# Side-chain substitutions in a minibinder against a stress-response A/B barrel protein

A binder for this site must cover exposed nonpolar side chains on neighboring helices while accommodating the charged and amide groups scattered among them. The target is a stress-response A/B barrel domain-containing protein from Acidobacteriota, and the 88-residue minibinder faces it with two helices. All structures and binding effects here are computed, and none is measured experimentally.

Target sequence: MLLHLVCFKYKPETDAAARTQHRERLAALKTLDGVIDLKVGEDVVRSPRSYDTGLMITFPDRAALDAYAKNPQHVPVAQFGVSLSEHIVSVDFQI

Starting binder: HNSSSISRKELEEYIQGFIDIDVHIFDSYIAKGKDLDAFIKQSRKEFRIFIKFILADSDNPDYFRYAKKREKELMRELRRKKREAEKA

A model of the two together, with the target as the first chain:
């Protein structure tokens, strides 16, 4: 099983409504083929090293992650996230 | 992620993916009694941001016309769903 973790640091000009809708769009990806589980949330610590939004997705294998990455419903959400963010980091690992 | 020229097929698929997700979220707003007018306004704004982003390097006026047509279709569908929810 593969775990996909992503953290988003929004641009200062990204307003609260856009942040909320981004998290809602991320949450909607839960129903896509190959997604075992999906969690999305707003950071609550707000420390100097904190990001703003966290995403966790589990997949059965690497092939499912690769199919998700190019899924037409995921690509617009990912590109929207890029347009809102100054930094995005990720890690993918087996569990 | 690099900016690259989008194909017509990619444009159509990405727009359809955006619409499918926003319609799905809107159904959840209806079920939970959330603010439908606020969603419609935000959805239109974010669709326009998305289109500007994916067409940033395009000079094809047909792509912008297609995107505008699809924006209008999304707005009509959300407003139709809102009217139906208000009758219940």
């Amino acid at each position: 099983m593969l775990l996909h973790l992503v953290c988003f640091k929004y641009k200062p000009e990204t307003d609260a409504a856009a942040r909320t809708q981004h998290r809602e769009r991320l949450a909607a990806l839960k129903t896509l083929d190959g997604v075992i589980d999906l969690k999305v949330g707003e950071d609550v610590v707000r420390s100097p090293r904190s990001y703003d939004t966290g995403l966790m997705i589990t997949f059965p294998d690497r092939a499912a992650l690769d199919a998700y990455a190019k899924n037409p419903q995921h690509v617009p959400v990912a590109q929207f996230g890029v347009s809102l963010s100054e930094h995005i980091v990720s890690v993918d690992f087996q569990i | 992620h690099n900016s690259s020229s989008i194909s017509r097929k990619e444009l159509e698929e990405y727009i359809q993916g955006f619409i499918d997700i926003d319609v799905h979220i809107f159904d959840s707003y209806i079920a939970k009694g959330k603010d439908l007018d606020a969603f419609i306004k935000q959805s239109r704004k974010e669709f326009r941001i998305f289109i500007k982003f994916i067409l940033a390097d395009s000079d094809n006026p047909d792509y912008f016309r297609y995107a505008k047509k699809r924006e209008k279709e999304l707005m009509r569908e959300l407003r139709r769903k809102k009217r139906e929810a208000e009758k219940a």

Every substitution is made in the binder. Each variant is built from and compared with the current lead, initially the starting design.

## 1. Asp20→Ser

Neither the current lead nor the Asp20→Ser variant is predicted to be the better binder. Both side chains, on helix 1, only graze target Gln73, so the charge appears to matter little. Asp20 stays.

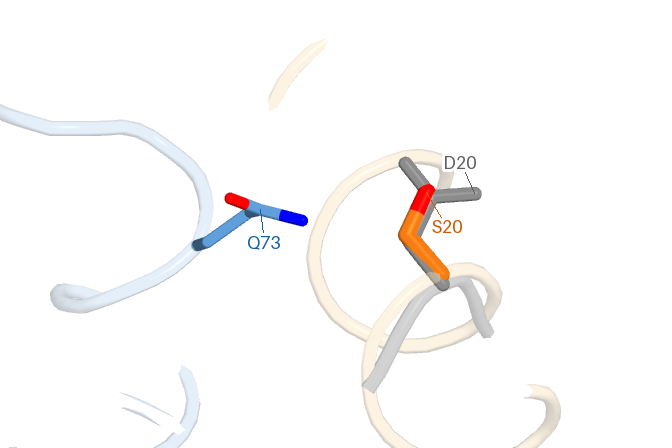
Asp20→Ser beside target Gln73, with the old side chain gray, the new one orange and target residues blue. In every panel, a dashed line is a polar contact in that particular model; the text follows the consensus of the predictions, so the two can differ.

## 2. Ile25→Trp

The Ile25→Trp variant loses a great deal of predicted affinity. On helix 1, isoleucine rests against target Glu24, Arg25 and Ala28. With tryptophan, the binder cannot be placed reliably, possibly because the indole is too bulky for this space. Ile25 stays.

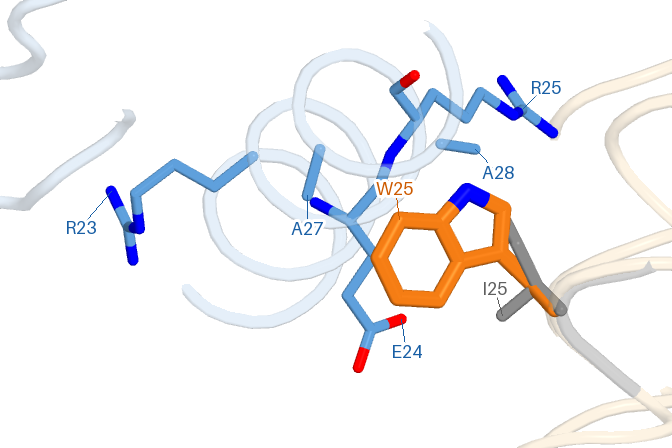
Ile25→Trp laid onto the earlier design's pose, near target Glu24, Arg25 and Ala28.

## 3. Phe18→Trp

Judged against the current lead, the Phe18→Trp variant's predicted hold is far firmer. Tryptophan keeps this helix 1 position's contacts with target Arg25 and Pro76 and also reaches Phe80, plausibly burying more nonpolar surface. Binder Tyr14 gains contact with target Pro76, while binder Glu13 loses its packing against target Pro72. This variant becomes the lead.

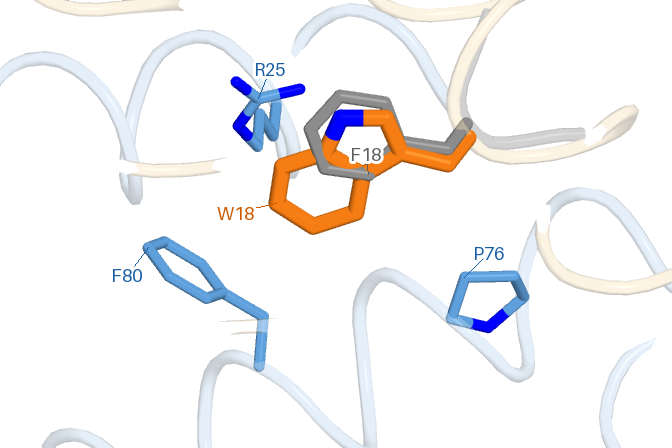
Phe18→Trp with target Arg25, Pro76 and Phe80.

## 4. Ser28→Lys

With Ser28→Lys included, the binder is expected to track the current lead closely. Neither residue at this helix 1 position touches the target consistently, which probably explains the indifference. Ser28 stays.

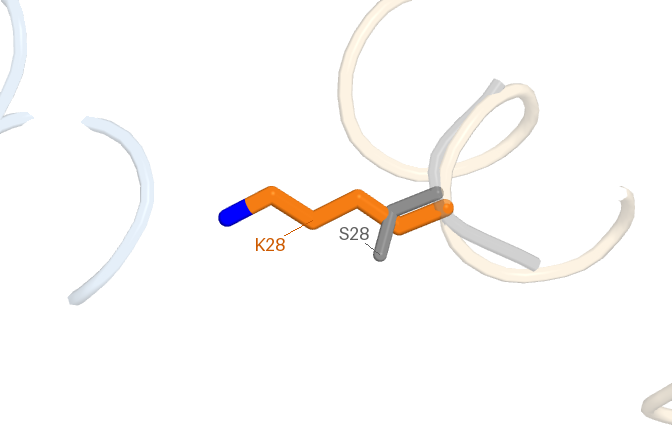
Ser28→Lys, with no target residue close enough to draw.

## 5. Asp20→Thr

Between the current lead and the Asp20→Thr variant, the prediction favors neither. Threonine, like aspartate, only brushes target Gln73. Binder Tyr14 picks up target Pro72 as binder Ile21 lets go of target Ala28. The lead is unchanged.

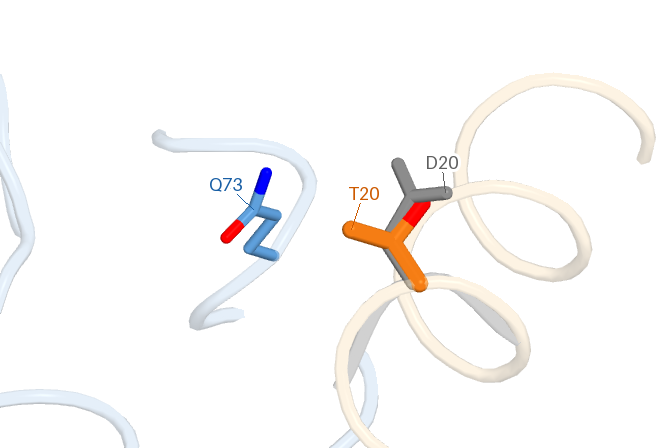
Asp20→Thr beside target Gln73.

## 6. Ile54→Phe

The Ile54→Phe variant keeps its predicted affinity. Both side chains on helix 2 lie against target Gln79, and the ring finds no new partner, although binder Tyr14 adds target Pro72. Ile54 stays.

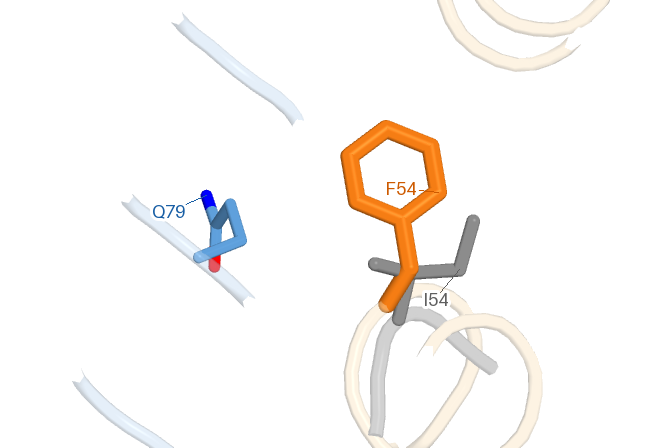
Ile54→Phe beside target Gln79.

## 7. His24→Lys + Asp37→Ser + Ile49→Arg

Against the current lead, the His24→Lys + Asp37→Ser + Ile49→Arg variant has a firmer modelled hold. On helix 1, histidine rests on target Ala28, whereas lysine hydrogen-bonds to that residue's backbone and to target Thr31. On helix 2, position 49 trades target Phe80 for Leu84, and position 37 has no lasting contact in either form.

The backbone of binder Trp18 gains a hydrogen bond to target Arg25, which loses a salt bridge with binder Glu46. Binder Tyr14 shifts from target Pro76 to Gln79, and binder Asp20 settles against target Gln73. The new hydrogen bonds may help, but no substitution is isolated. All three carry forward.

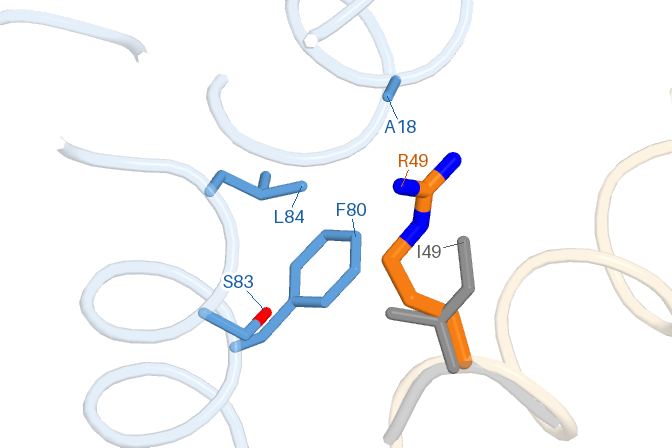
Ile49→Arg with target Ala18, Phe80, Ser83 and Leu84.

## 8. Phe50→Trp

With Phe50→Trp included, the binder is predicted to outbind the current lead. On helix 2, phenylalanine meets target Pro76 and Gln79. Tryptophan keeps both, adds target Phe80 and hydrogen-bonds to Gln79, so a broad ring with an NH donor seems to suit this mixed surface. Binder Tyr14 moves from target Gln79 to Pro72. Trp50 carries forward.

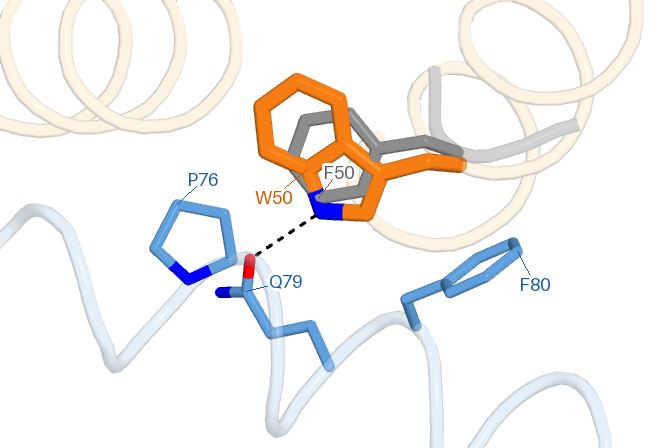
Phe50→Trp with target Pro76, Gln79 and Phe80.

## 9. Ile25→Val + Phe53→His + Ile54→Leu

Of the current lead and the Ile25→Val + Phe53→His + Ile54→Leu variant, the better predicted binder is the lead. Valine keeps target Glu24 but loses Arg25 and Ala28, and leucine only skims target Gln79. Histidine preserves the helix 2 contacts with target Gln79, Val82 and Ser83. Binder Ile21 gains target Val77, but binder Lys24 loses its bond to target Ala28. Thinner packing is a plausible cause, and the variant is dropped.

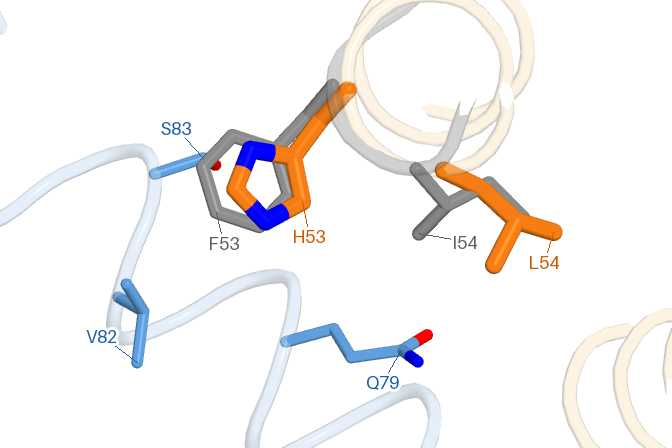
Phe53→His + Ile54→Leu with target Gln79, Val82 and Ser83.

## 10. Glu13→Asp + Asp20→Pro + Glu46→Leu

The Glu13→Asp + Asp20→Pro + Glu46→Leu variant loses predicted affinity. Positions 13 and 20 remain marginal contacts. On helix 2, leucine retains target Ala18, Gln21 and Phe80 while removing a negative charge near target Asp15. Binder Ile25 loses target Ala28, and binder Tyr14 exchanges target Pro72 for Gln79. Proline may distort helix 1 enough to outweigh any electrostatic relief, though it is not tested alone. The lead stands.

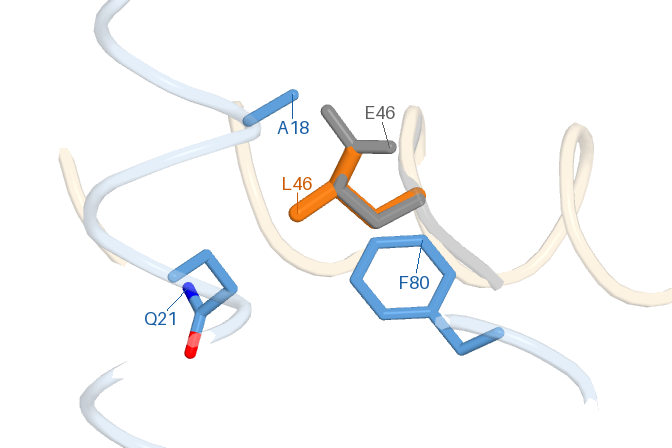
Glu46→Leu with target Ala18, Gln21 and Phe80.

## 11. Trp18→Phe + Asp22→Ala + Ile25→Val

Judged against the current lead, the Trp18→Phe + Asp22→Ala + Ile25→Val variant's computed hold is looser. Along helix 1, position 18 gives up target Phe80 and its backbone bond to target Arg25, and alanine removes the salt bridge to that arginine. Binder Val25 and Lys24 both lose interactions with target Ala28. New contacts, including binder Ile21 with target Leu29 and Val77, apparently do not compensate. None of the substitutions is kept.

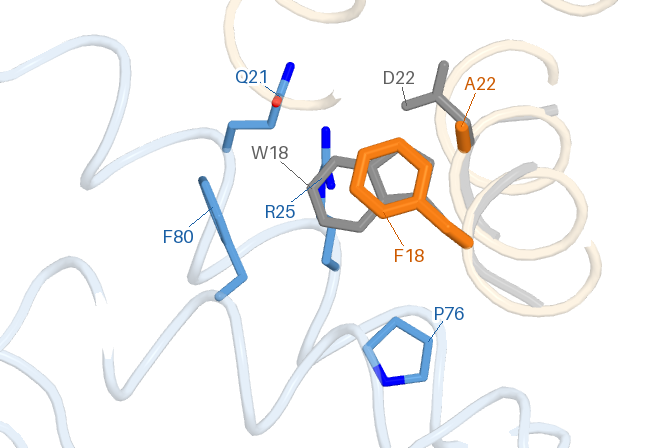
Trp18→Phe + Asp22→Ala with target Gln21, Arg25, Pro76 and Phe80.

## 12. Asp20→Val + Lys34→Arg + Ile54→Gln

With Asp20→Val + Lys34→Arg + Ile54→Gln, the binder is expected to underperform the current lead. Valine meets target Gln73 more fully, arginine keeps the loop's salt bridge to target Glu24, and glutamine replaces packing against target Gln79 with a hydrogen bond. The cost may be indirect, since binder Lys24 loses its bond to target Ala28 and binder Gln42 leaves target Ala17. The lead stands.

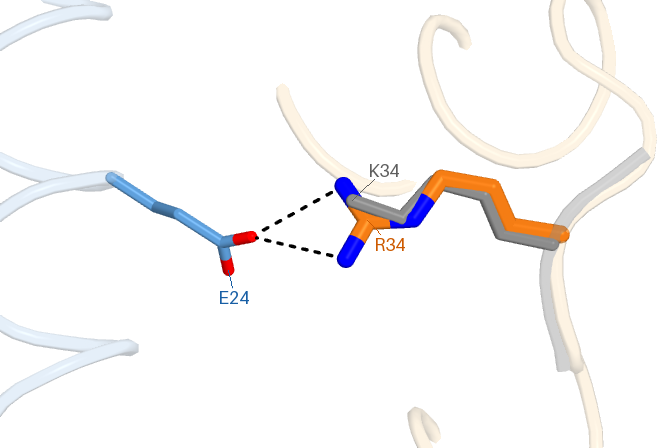
Lys34→Arg beside target Glu24.

## 13. Ile21→Arg

Of the current lead and the Ile21→Arg variant, the lead is by far the better predicted binder. On helix 1, isoleucine fits against target Arg25, Ala28 and Gln73. Arginine hydrogen-bonds to target Gln73, Thr31 and the Ala28 backbone, while binder Lys24 loses both its bonds and binder Trp18 its backbone bond. The new side chain appears to take over a neighbor's partners while sacrificing nonpolar packing. Ile21 stays.

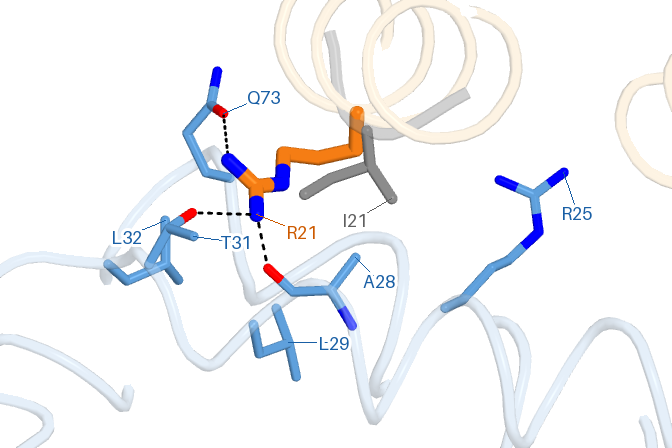
Ile21→Arg with target Arg25, Ala28, Thr31 and Gln73.

## 14. Tyr14→Val + Asp20→Thr + Glu46→Lys

The Tyr14→Val + Asp20→Thr + Glu46→Lys variant suffers a large loss of predicted affinity. On helix 1, valine keeps target Val75 and Pro76 but misses Pro72, and threonine leans on target Gln73. Lysine removes the like-charge pairing with target Asp15 but loses target Ala18. Binder Lys45's salt bridge to target Asp15 also disappears, as do interactions made by binder Lys24 and Gln42. Because Asp20→Thr alone is neutral in an earlier lead, the other two substitutions are likelier causes. The variant is dropped.

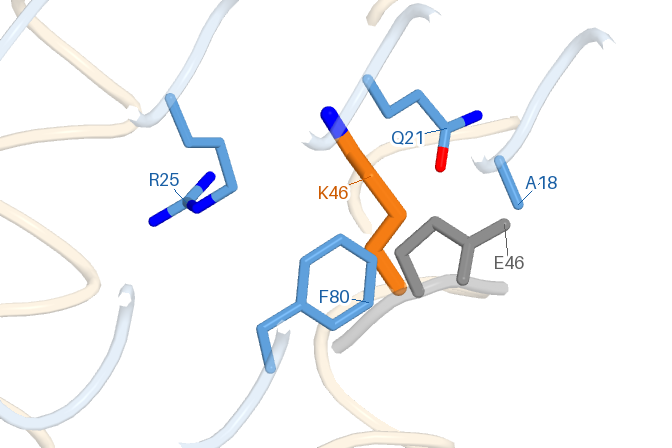
Glu46→Lys with target Ala18, Gln21, Arg25 and Phe80.

## 15. Tyr14→His + Ser43→Gln + Trp50→His

Against the current lead, the Tyr14→His + Ser43→Gln + Trp50→His variant's modelled hold is far looser. Position 14 loses target Pro72, and position 50 loses target Phe80 and its hydrogen bond to target Gln79. Binder Lys24 and Ile25 also lose interactions with target Ala28. On helix 2, glutamine hydrogen-bonds to target Gln21, which serine scarcely reaches, but this seemingly cannot offset the smaller rings' reduced coverage. The lead stands.

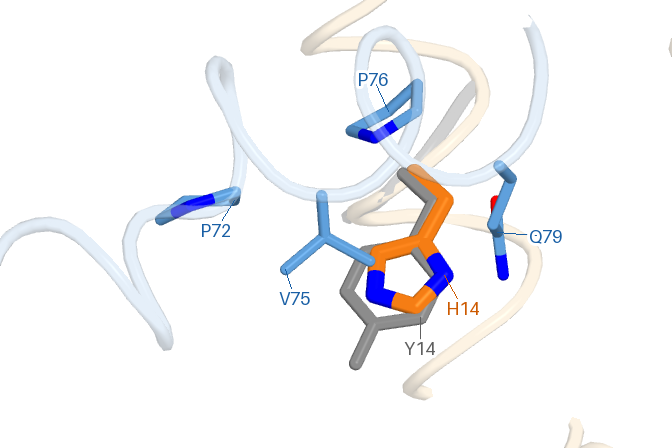
Tyr14→His with target Pro72, Val75, Pro76 and Gln79.

## 16. Phe53→His

With Phe53→His alone, the binder is predicted to track the current lead closely. Histidine retains target Gln79, Val82 and Ser83 and adds a hydrogen bond to the Gln79 backbone. This tolerance suggests that the loss in variant 9 involves Ile25→Val, Ile54→Leu or both. Phe53 stays.

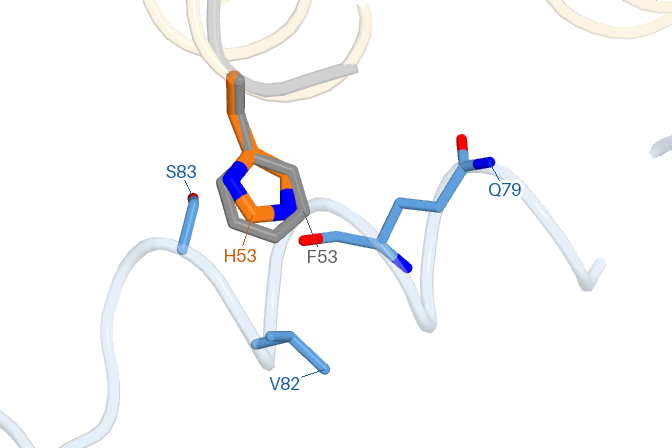
Phe53→His with target Gln79, Val82 and Ser83.

## The final design and the target's preferences

The best design is variant 8, which carries Phe18→Trp + His24→Lys + Asp37→Ser + Ile49→Arg + Phe50→Trp. Its predicted binding is far better than that of the start, and its interface is modelled with confidence.

Final binder: HNSSSISRKELEEYIQGWIDIDVKIFDSYIAKGKDLSAFIKQSRKEFRRWIKFILADSDNPDYFRYAKKREKELMRELRRKKREAEKA

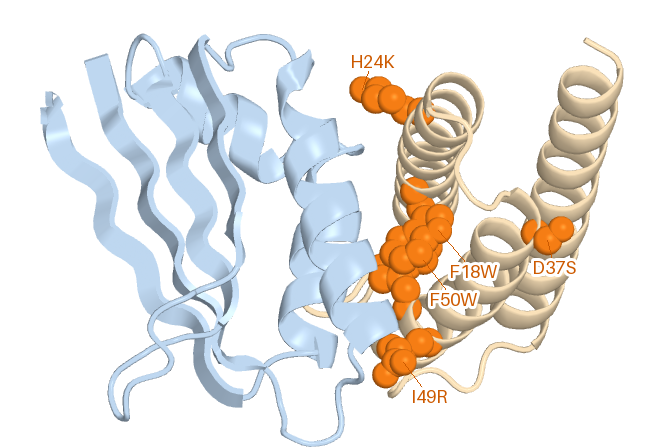
The final complex, with the target pale blue, the binder pale orange and side chains that differ from the start as orange spheres.

The predictions most clearly favor tryptophan at binder positions 18 and 50, each spanning target Pro76 and Phe80. They also favor isoleucine at binder positions 21 and 25, against target Arg25 and Ala28. Evidence from combined substitutions is less certain, but supports binder Tyr14 over target Pro72, Val75 and Pro76, binder Asp22 paired with target Arg25, and binder Lys24 bonding to target Ala28 and Thr31. Binder Lys34 and Lys45 supply salt bridges to target Glu24 and Asp15, respectively.

Binder position 53 tolerates histidine, 54 phenylalanine, 28 lysine, and 20 serine or threonine, all without predicted gain. The predictions disfavor tryptophan at 25 and arginine at 21 and, more tentatively, proline within helix 1 and smaller side chains at 14, 25 and 50. Added hydrogen bonds tend to be favored only when the surrounding packing and existing bonds survive.